# Mutating a minibinder against ribosomal protein eS1

The binder covers a patch of β-strands and neighboring loops on small ribosomal subunit protein eS1 from a Candidatus Diapherotrites archaeon. This surface mixes aromatic and aliphatic side chains with exposed backbone and charged groups. Every structure and outcome here is predicted, and none is measured.

Target sequence: MQMIDEPTNAKESKKEAAPRTRKRKGVDKWKTKKWFTILAPATFNNAIIAHTPGEEAEGLMGRTVHVSARDLTGNIKKNQLMLAFKVNNVQGLNAYTRFDSVEVQPSALRRLVRRRSTKVESVDDVMCKDGVRARVKSVALSANKISRPQQAAVRRILHAEAAEVAAGNDFESLLNHCATGEPIAKAIDKARKIAPMKRVDVLKVTRLSAV

Starting binder, 65 residues: SYELLFSYLKELPELEDEEELEEWLEENGFSEEQRRVLRRYYRNYLRTGFFNVSFRKFERVFRRQ

Predicted starting complex, target first:
Amino acid sequence: MQMIDEPTNAKESKKEAAPRTRKRKGVDKWKTKKWFTILAPATFNNAIIAHTPGEEAEGLMGRTVHVSARDLTGNIKKNQLMLAFKVNNVQGLNAYTRFDSVEVQPSALRRLVRRRSTKVESVDDVMCKDGVRARVKSVALSANKISRPQQAAVRRILHAEAAEVAAGNDFESLLNHCATGEPIAKAIDKARKIAPMKRVDVLKVTRLSAV
Amino acid sequence: SYELLFSYLKELPELEDEEELEEWLEENGFSEEQRRVLRRYYRNYLRTGFFNVSFRKFERVFRRQ
């Protein structure tokens, strides 16, 4: 069955004929590219979080992959939280990452704006126990409008809690607490002594240090 | 399966634009829910360079095809 002229094996059939040596758009590019697997850190059991085609491992270094906390851990209570993992080591076709940041999804942030309530935000540059500098953004959303003195008191509580939590944790531990629990639980309790609160939470934690 | 997902992901970077994507989706006969998932992979890849994997969503939509 050779076929002579039968191009039933299109890819192989006219293997080197002049008109057929012209590469098809896109196909030859991917025949020689490697496919890299991007893995979450060991604290997430090195779960696969992404794939990407590429020619060289160095193009992956420093890049960031975003994954929903729910998708990675199965915890449905964290479905609004996005985790970011930065590639810091590539071995063969596997790219390993470090936990780089957490952030509440933008759509969830838009729903925090409420008529008849007050939003109090705090942005804090803090130093974690392991020497990593971080920026913590947190919010308190009151049930009703609150006075400026009440807002100031709540903001001081948020500032103080951000510093305390950072001082007690390495950076990765801080991010893990955000991903799995309530890292500013004391601020929740203290803010409620000032006024009724609908939500007191960390919105974003990012690394400011290069390492 | 994971191999099935990967076989689809390998074809997406070869598509030049959204028009080719829609032709590819039509040629392969995907359901509307499957098309939405593949469009999301394609658009996310164009924006970020990554195919983010959600095994749970993929398995629900493409179950051992």

Each round mutates the parent sequence, the best design so far. All mutations are in the binder.

## Round 1: P13F, E20D, F51I

P13, in helix 1, touches target W30 and W35. Loop residue F51 rests on target W35 and pairs its backbone with H51, while E20, in helix 2, has no steady contact.

This variant is predicted to bind worse and is dropped. The binder shifts, F13 trades target W30 for P53, and D20 grazes R22. I51 keeps the old contacts, though it may cover tryptophan less well than a flat ring does.

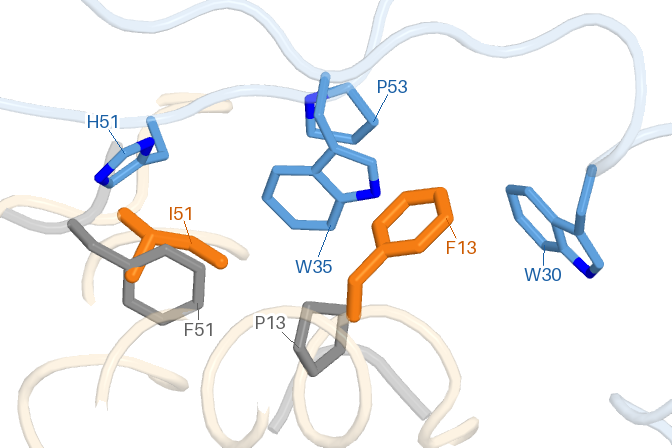
P13F and F51I near target W30, W35, H51 and P53, with old side chains gray, new ones orange and target residues blue. Throughout, dashed lines are the polar contacts of just the one model drawn; the text goes by what most predictions agree on, which may be fewer bonds.

## Round 2: E16S

Loop residue E16 forms a salt bridge with target K25.

The mutation leaves predicted affinity about the same, so the parent stays. The pose moves and S16 finds no steady partner, suggesting that the salt bridge contributes little.

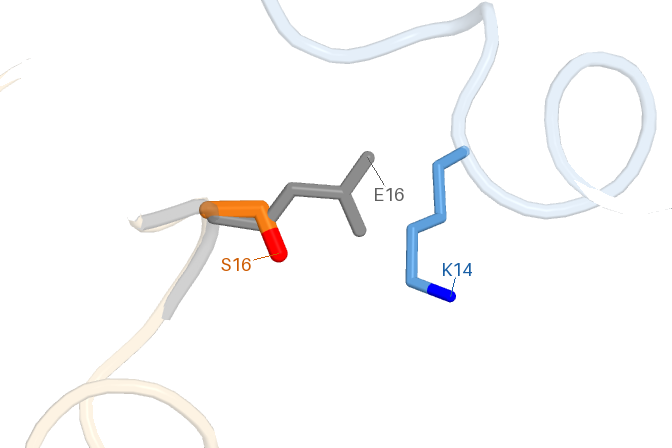
E16S near target K14, with the old binder laid onto the new pose.

## Round 3: E20P, F50Y, F51L

Loop residue F50 sits among target I38, A50, T52, R63 and V65. Its neighbor F51 lies on target W35, and E20 has no steady partner.

With these mutations introduced, predicted affinity falls sharply. No reliable complex emerges. A hydroxyl in a largely nonpolar pocket, a lost ring or a proline in helix 2 could each be responsible.

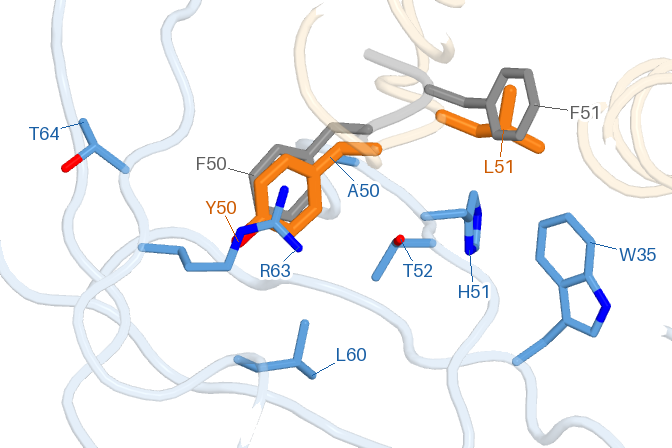
F50Y and F51L overlaid on the parent's pose, near target W35, A50, H51, T52 and R63.

## Round 4: Y45L

Y45, in helix 3, leans against target P53.

Swapping in leucine is expected to leave a far weaker binder, and the model cannot place it confidently. Aromatic rings stack well on proline, so this contact may need a ring, although Y45 could also support the binder's own fold.

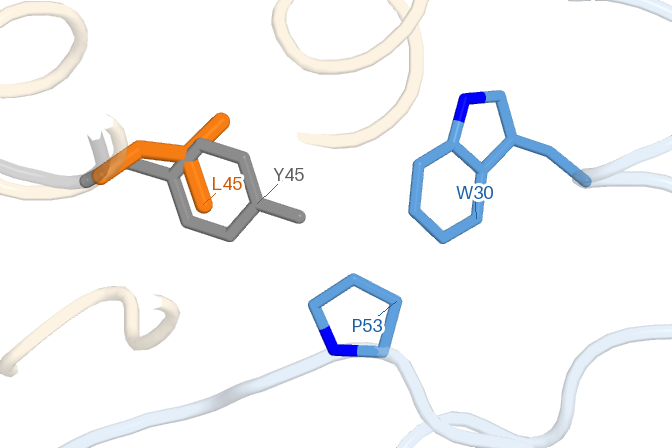
Y45L overlaid on the parent's pose, near target W30 and P53.

## Round 5: E16M, E20R, N52Y

E16 pairs with target K25, E20 is free of the target, and loop residue N52 hydrogen-bonds to the backbone of target H66.

The prediction for this variant is weaker binding, so it is set aside. In a shifted pose, Y52 lies against target V65, while M16 and R20 make no lasting contact. Since losing the salt bridge was tolerated in round 2, the lost hydrogen bond is a plausible but untested cause.

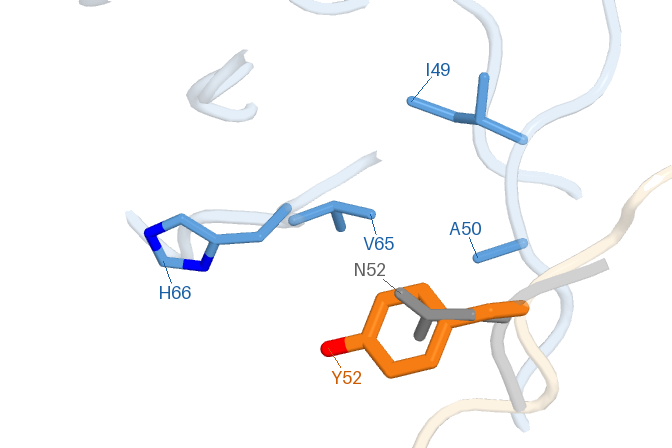
N52Y near target I49, A50, V65 and H66.

## Round 6: E14F, F51Y, F55Y

E14, in helix 1, touches target G26, V27 and W30. F51 covers target W35, and F55, in helix 4, has no steady contact.

These mutations compromise predicted affinity. F14 keeps the same partners, Y55 gains none, and Y51 adds side-chain contact with target H51 and P53. The interface grows elsewhere too, so the contacts do not explain the loss.

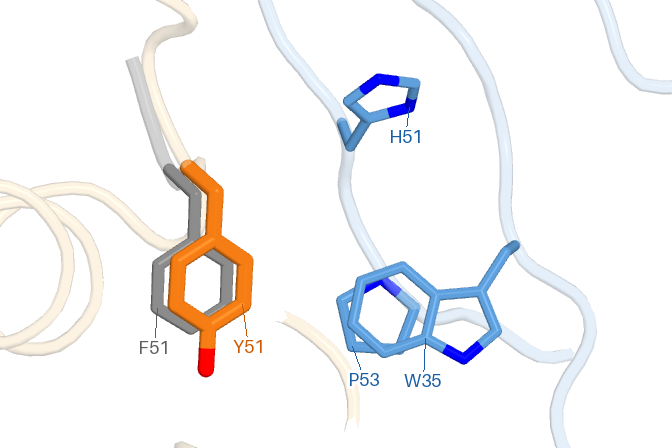
F51Y near target W35, H51 and P53.

## Round 7: P13F, F50Q, F51S

P13 meets target W30 and W35, F50 fills the pocket by I38 and V65, and F51 rests on W35.

With this trio introduced, computed affinity drops steeply, and no dependable pose remains. Replacing two adjacent rings with polar groups probably strips away central hydrophobic packing, though F13 may also contribute.

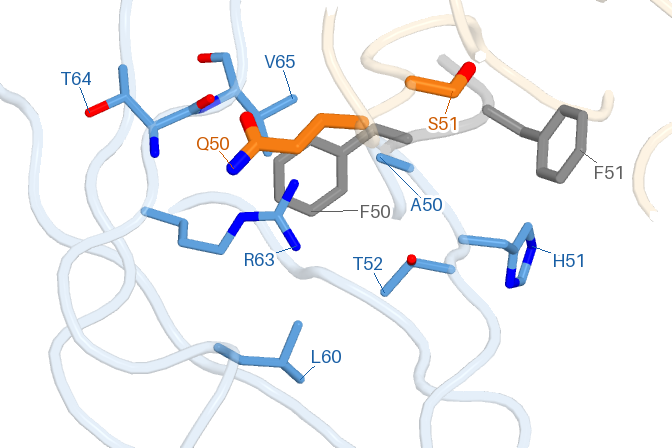
F50Q and F51S overlaid on the parent's pose, near target A50, H51, T52, R63 and V65.

## Round 8: F51Y

This time the only residue changed is F51, which contacts target W35 and the backbone of H51.

Swapping in tyrosine gives a weaker predicted binder. Y51 retains both contacts and reaches target P53, but binder V53 loses touch with target A50. The hydroxyl may fit poorly here, which could also account for round 6.

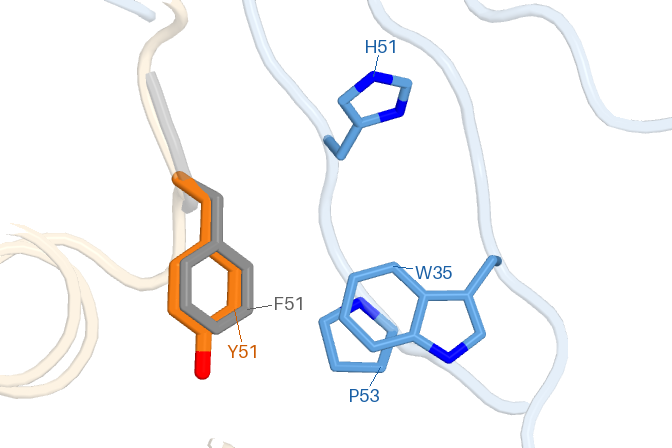
F51Y beside target W35, H51 and P53.

## Round 9: L9F

L9, in helix 1, only brushes target W35 and H51.

This variant is predicted to bind better and becomes the parent sequence. F9 settles against both target rings, probably filling space that leucine leaves open. As the pose adjusts, binder E14 leaves target W30, and binder R56 approaches the like-charged target R70.

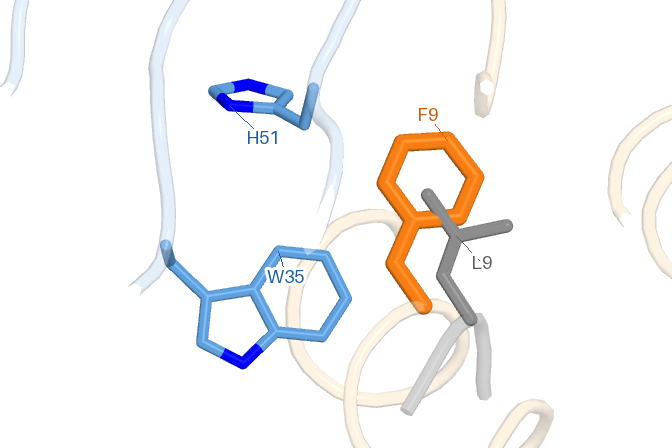
L9F near target W35 and H51.

## Round 10: F51R

In the new parent, F51 still lies on target W35 and pairs with the backbone of H51.

The mutation severely compromises predicted affinity, leaving no trustworthy pose. Arginine can stack on tryptophan, but its charge and flexibility seem poorly suited to this site. Together with the isoleucine and tyrosine variants, this suggests a specific preference for phenylalanine.

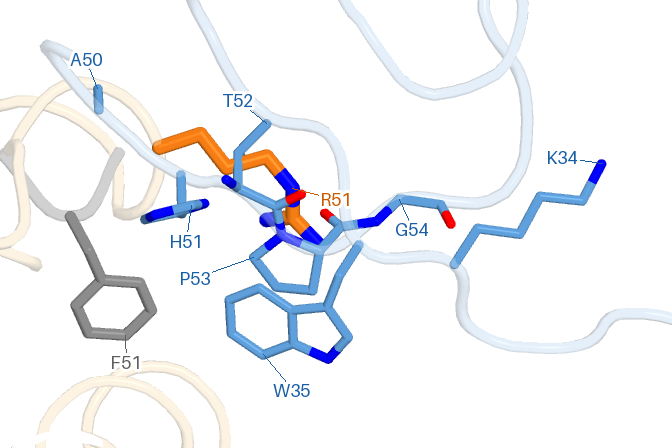
F51R overlaid on the parent's pose, near target K34, W35, H51 and P53.

## Round 11: L4Y, Y45T, N52S

L4, in helix 1, has no steady contact. Y45 rests on target P53, and N52 bonds to the backbone of target H66.

With these mutations introduced, modelled affinity plunges and the binder's placement becomes uncertain. Losing the ring at position 45 may be enough, as in round 4, but the other two mutations cannot be cleared.

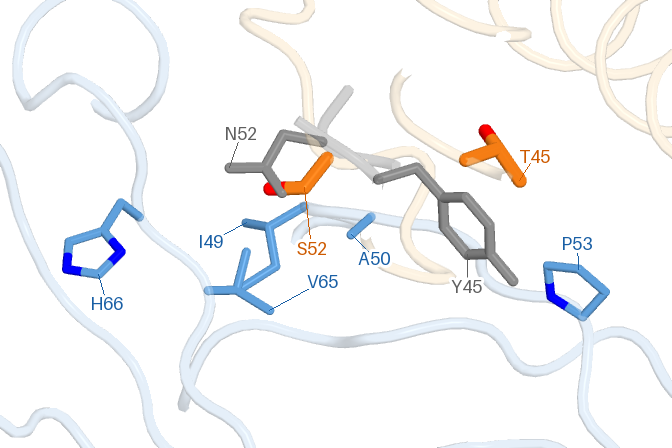
N52S and Y45T near target I49, A50, P53, V65 and H66.

## Round 12: P13Y, E16D, K57R

P13 now touches only target W35. Neither E16 nor K57, in helix 4, has a steady partner.

Swapping in these three yields a stronger predicted binder, which becomes the parent. Y13 spans target W35 and P53, D16 grazes K23 and R24, and R57 remains unengaged. The pose shifts, bringing binder Y2 onto target I48 and separating binder R56 from target R70, at the cost of a hydrogen bond from binder S54 to target D71.

Wider packing or reduced repulsion could explain the gain. F13 reached the same target pair in round 1 within a weaker predicted design, so a ring here is no guarantee.

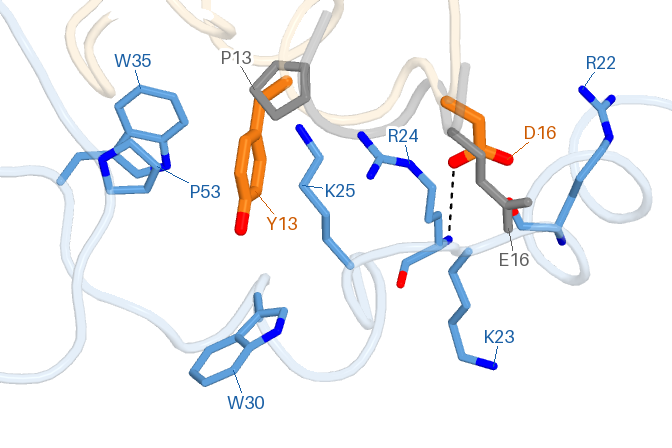
P13Y and E16D near target K23, R24, W30, W35 and P53.

## Round 13: Y13M, D16Y, F50T

Y13 bridges target W35 and P53, D16 skims K23 and R24, and F50 occupies the pocket by I38 and V65.

This variant is predicted to bind far worse, with no convincing complex. Threonine is probably too small and polar for the pocket, although the loss of Y13 or the added bulk of Y16 may matter too.

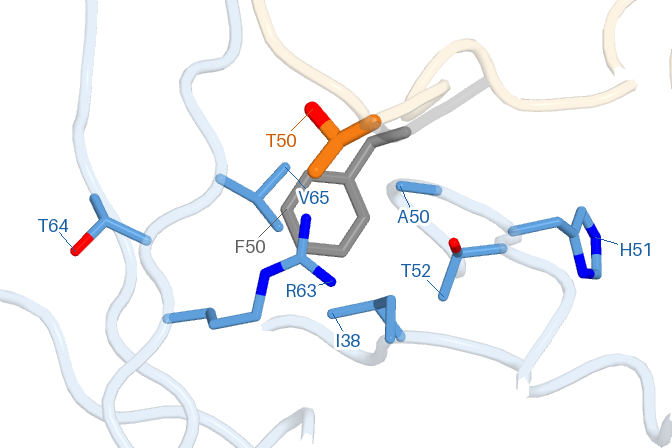
F50T overlaid on the parent's pose, near target I38, A50, T52, R63 and V65.

## Round 14: D16Q, V53P, R56Q

D16 lightly touches target K23 and R24. Loop residue V53 contacts target I48, I49 and A50 and pairs its backbone with I49. R56, in helix 4, skims the region around target R70 and D71.

These mutations boost predicted affinity and are carried forward. Q16 lies against target K23, and Q56 has no steady contact. Binder P53 only grazes the target and has no backbone NH to donate, but binder N52 now bonds to the backbone of target I49. Proline may stiffen the loop, and glutamine removes a positive charge near target R70, but neither effect is isolated.

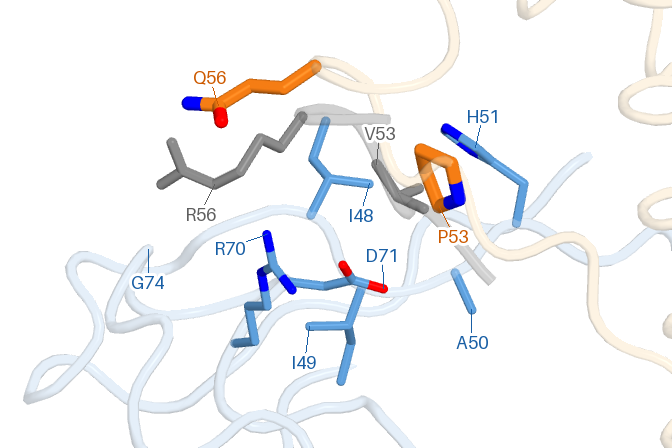
V53P and R56Q near target I48, I49, A50, R70 and D71.

## Round 15: F6Y, E14K, E20K

F6, in helix 1, contacts target W35 and H51. E14 and E20 have no steady partners.

With these mutations introduced, predicted affinity holds about steady, and the parent stays. Despite a shift in pose, Y6 keeps both contacts and neither lysine engages the target, which may explain the tolerance.

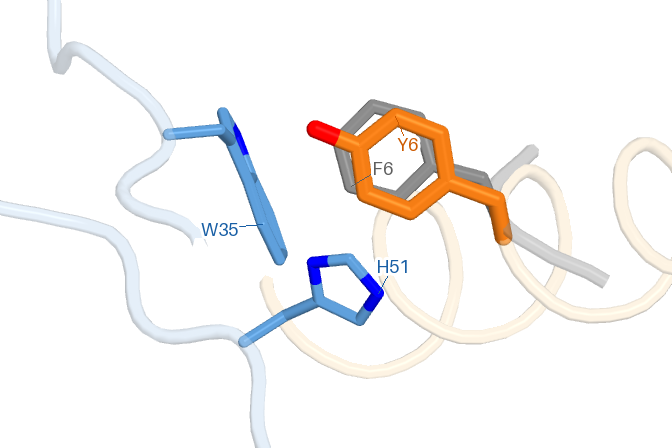
F6Y near target W35 and H51.

## The resulting design

The best design comes from round 14 and differs from the start by L9F, P13Y, E16Q, V53P, R56Q and K57R. It is predicted to bind far better than the starting binder, with a confidently modelled interface.

Final sequence: SYELLFSYFKELYELQDEEELEEWLEENGFSEEQRRVLRRYYRNYLRTGFFNPSFQRFERVFRRQ

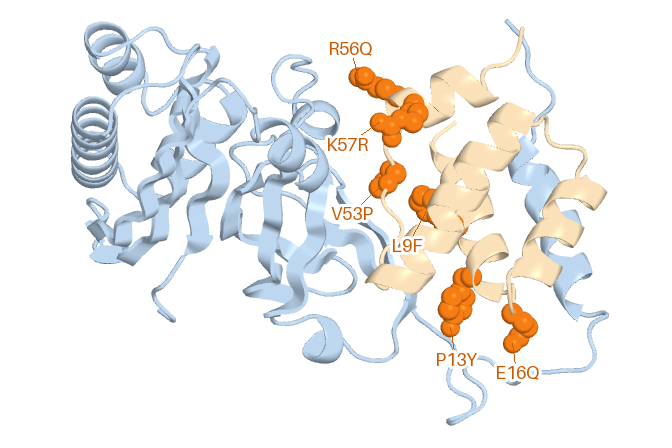
The final complex, with the target pale blue, the binder pale orange and side chains that differ from the start as orange spheres.

## What this target wants

The predictions favor aromatic side chains around target W35, H51 and P53. Binder Y2, F6, F9, Y13, Y45 and F51 supply them, and F9 is the one gain traced to a single mutation. Binder F50 fills the adjoining pocket by target I38 and V65. Every variant replacing it fares far worse, though always alongside other mutations.

Hydrogen bonds from binder T48, G49, F51 and N52 hold the loop against the target's strands, while binder S54 and R57 offer a hydrogen bond and a salt bridge to target D71. Binder positions 14, 16 and 20 appear more forgiving.

The predictions argue against removing the ring at position 45 or replacing phenylalanine at 50 or 51, even with tyrosine. More tentatively, they favor keeping N52 and avoiding positive charge near target R70.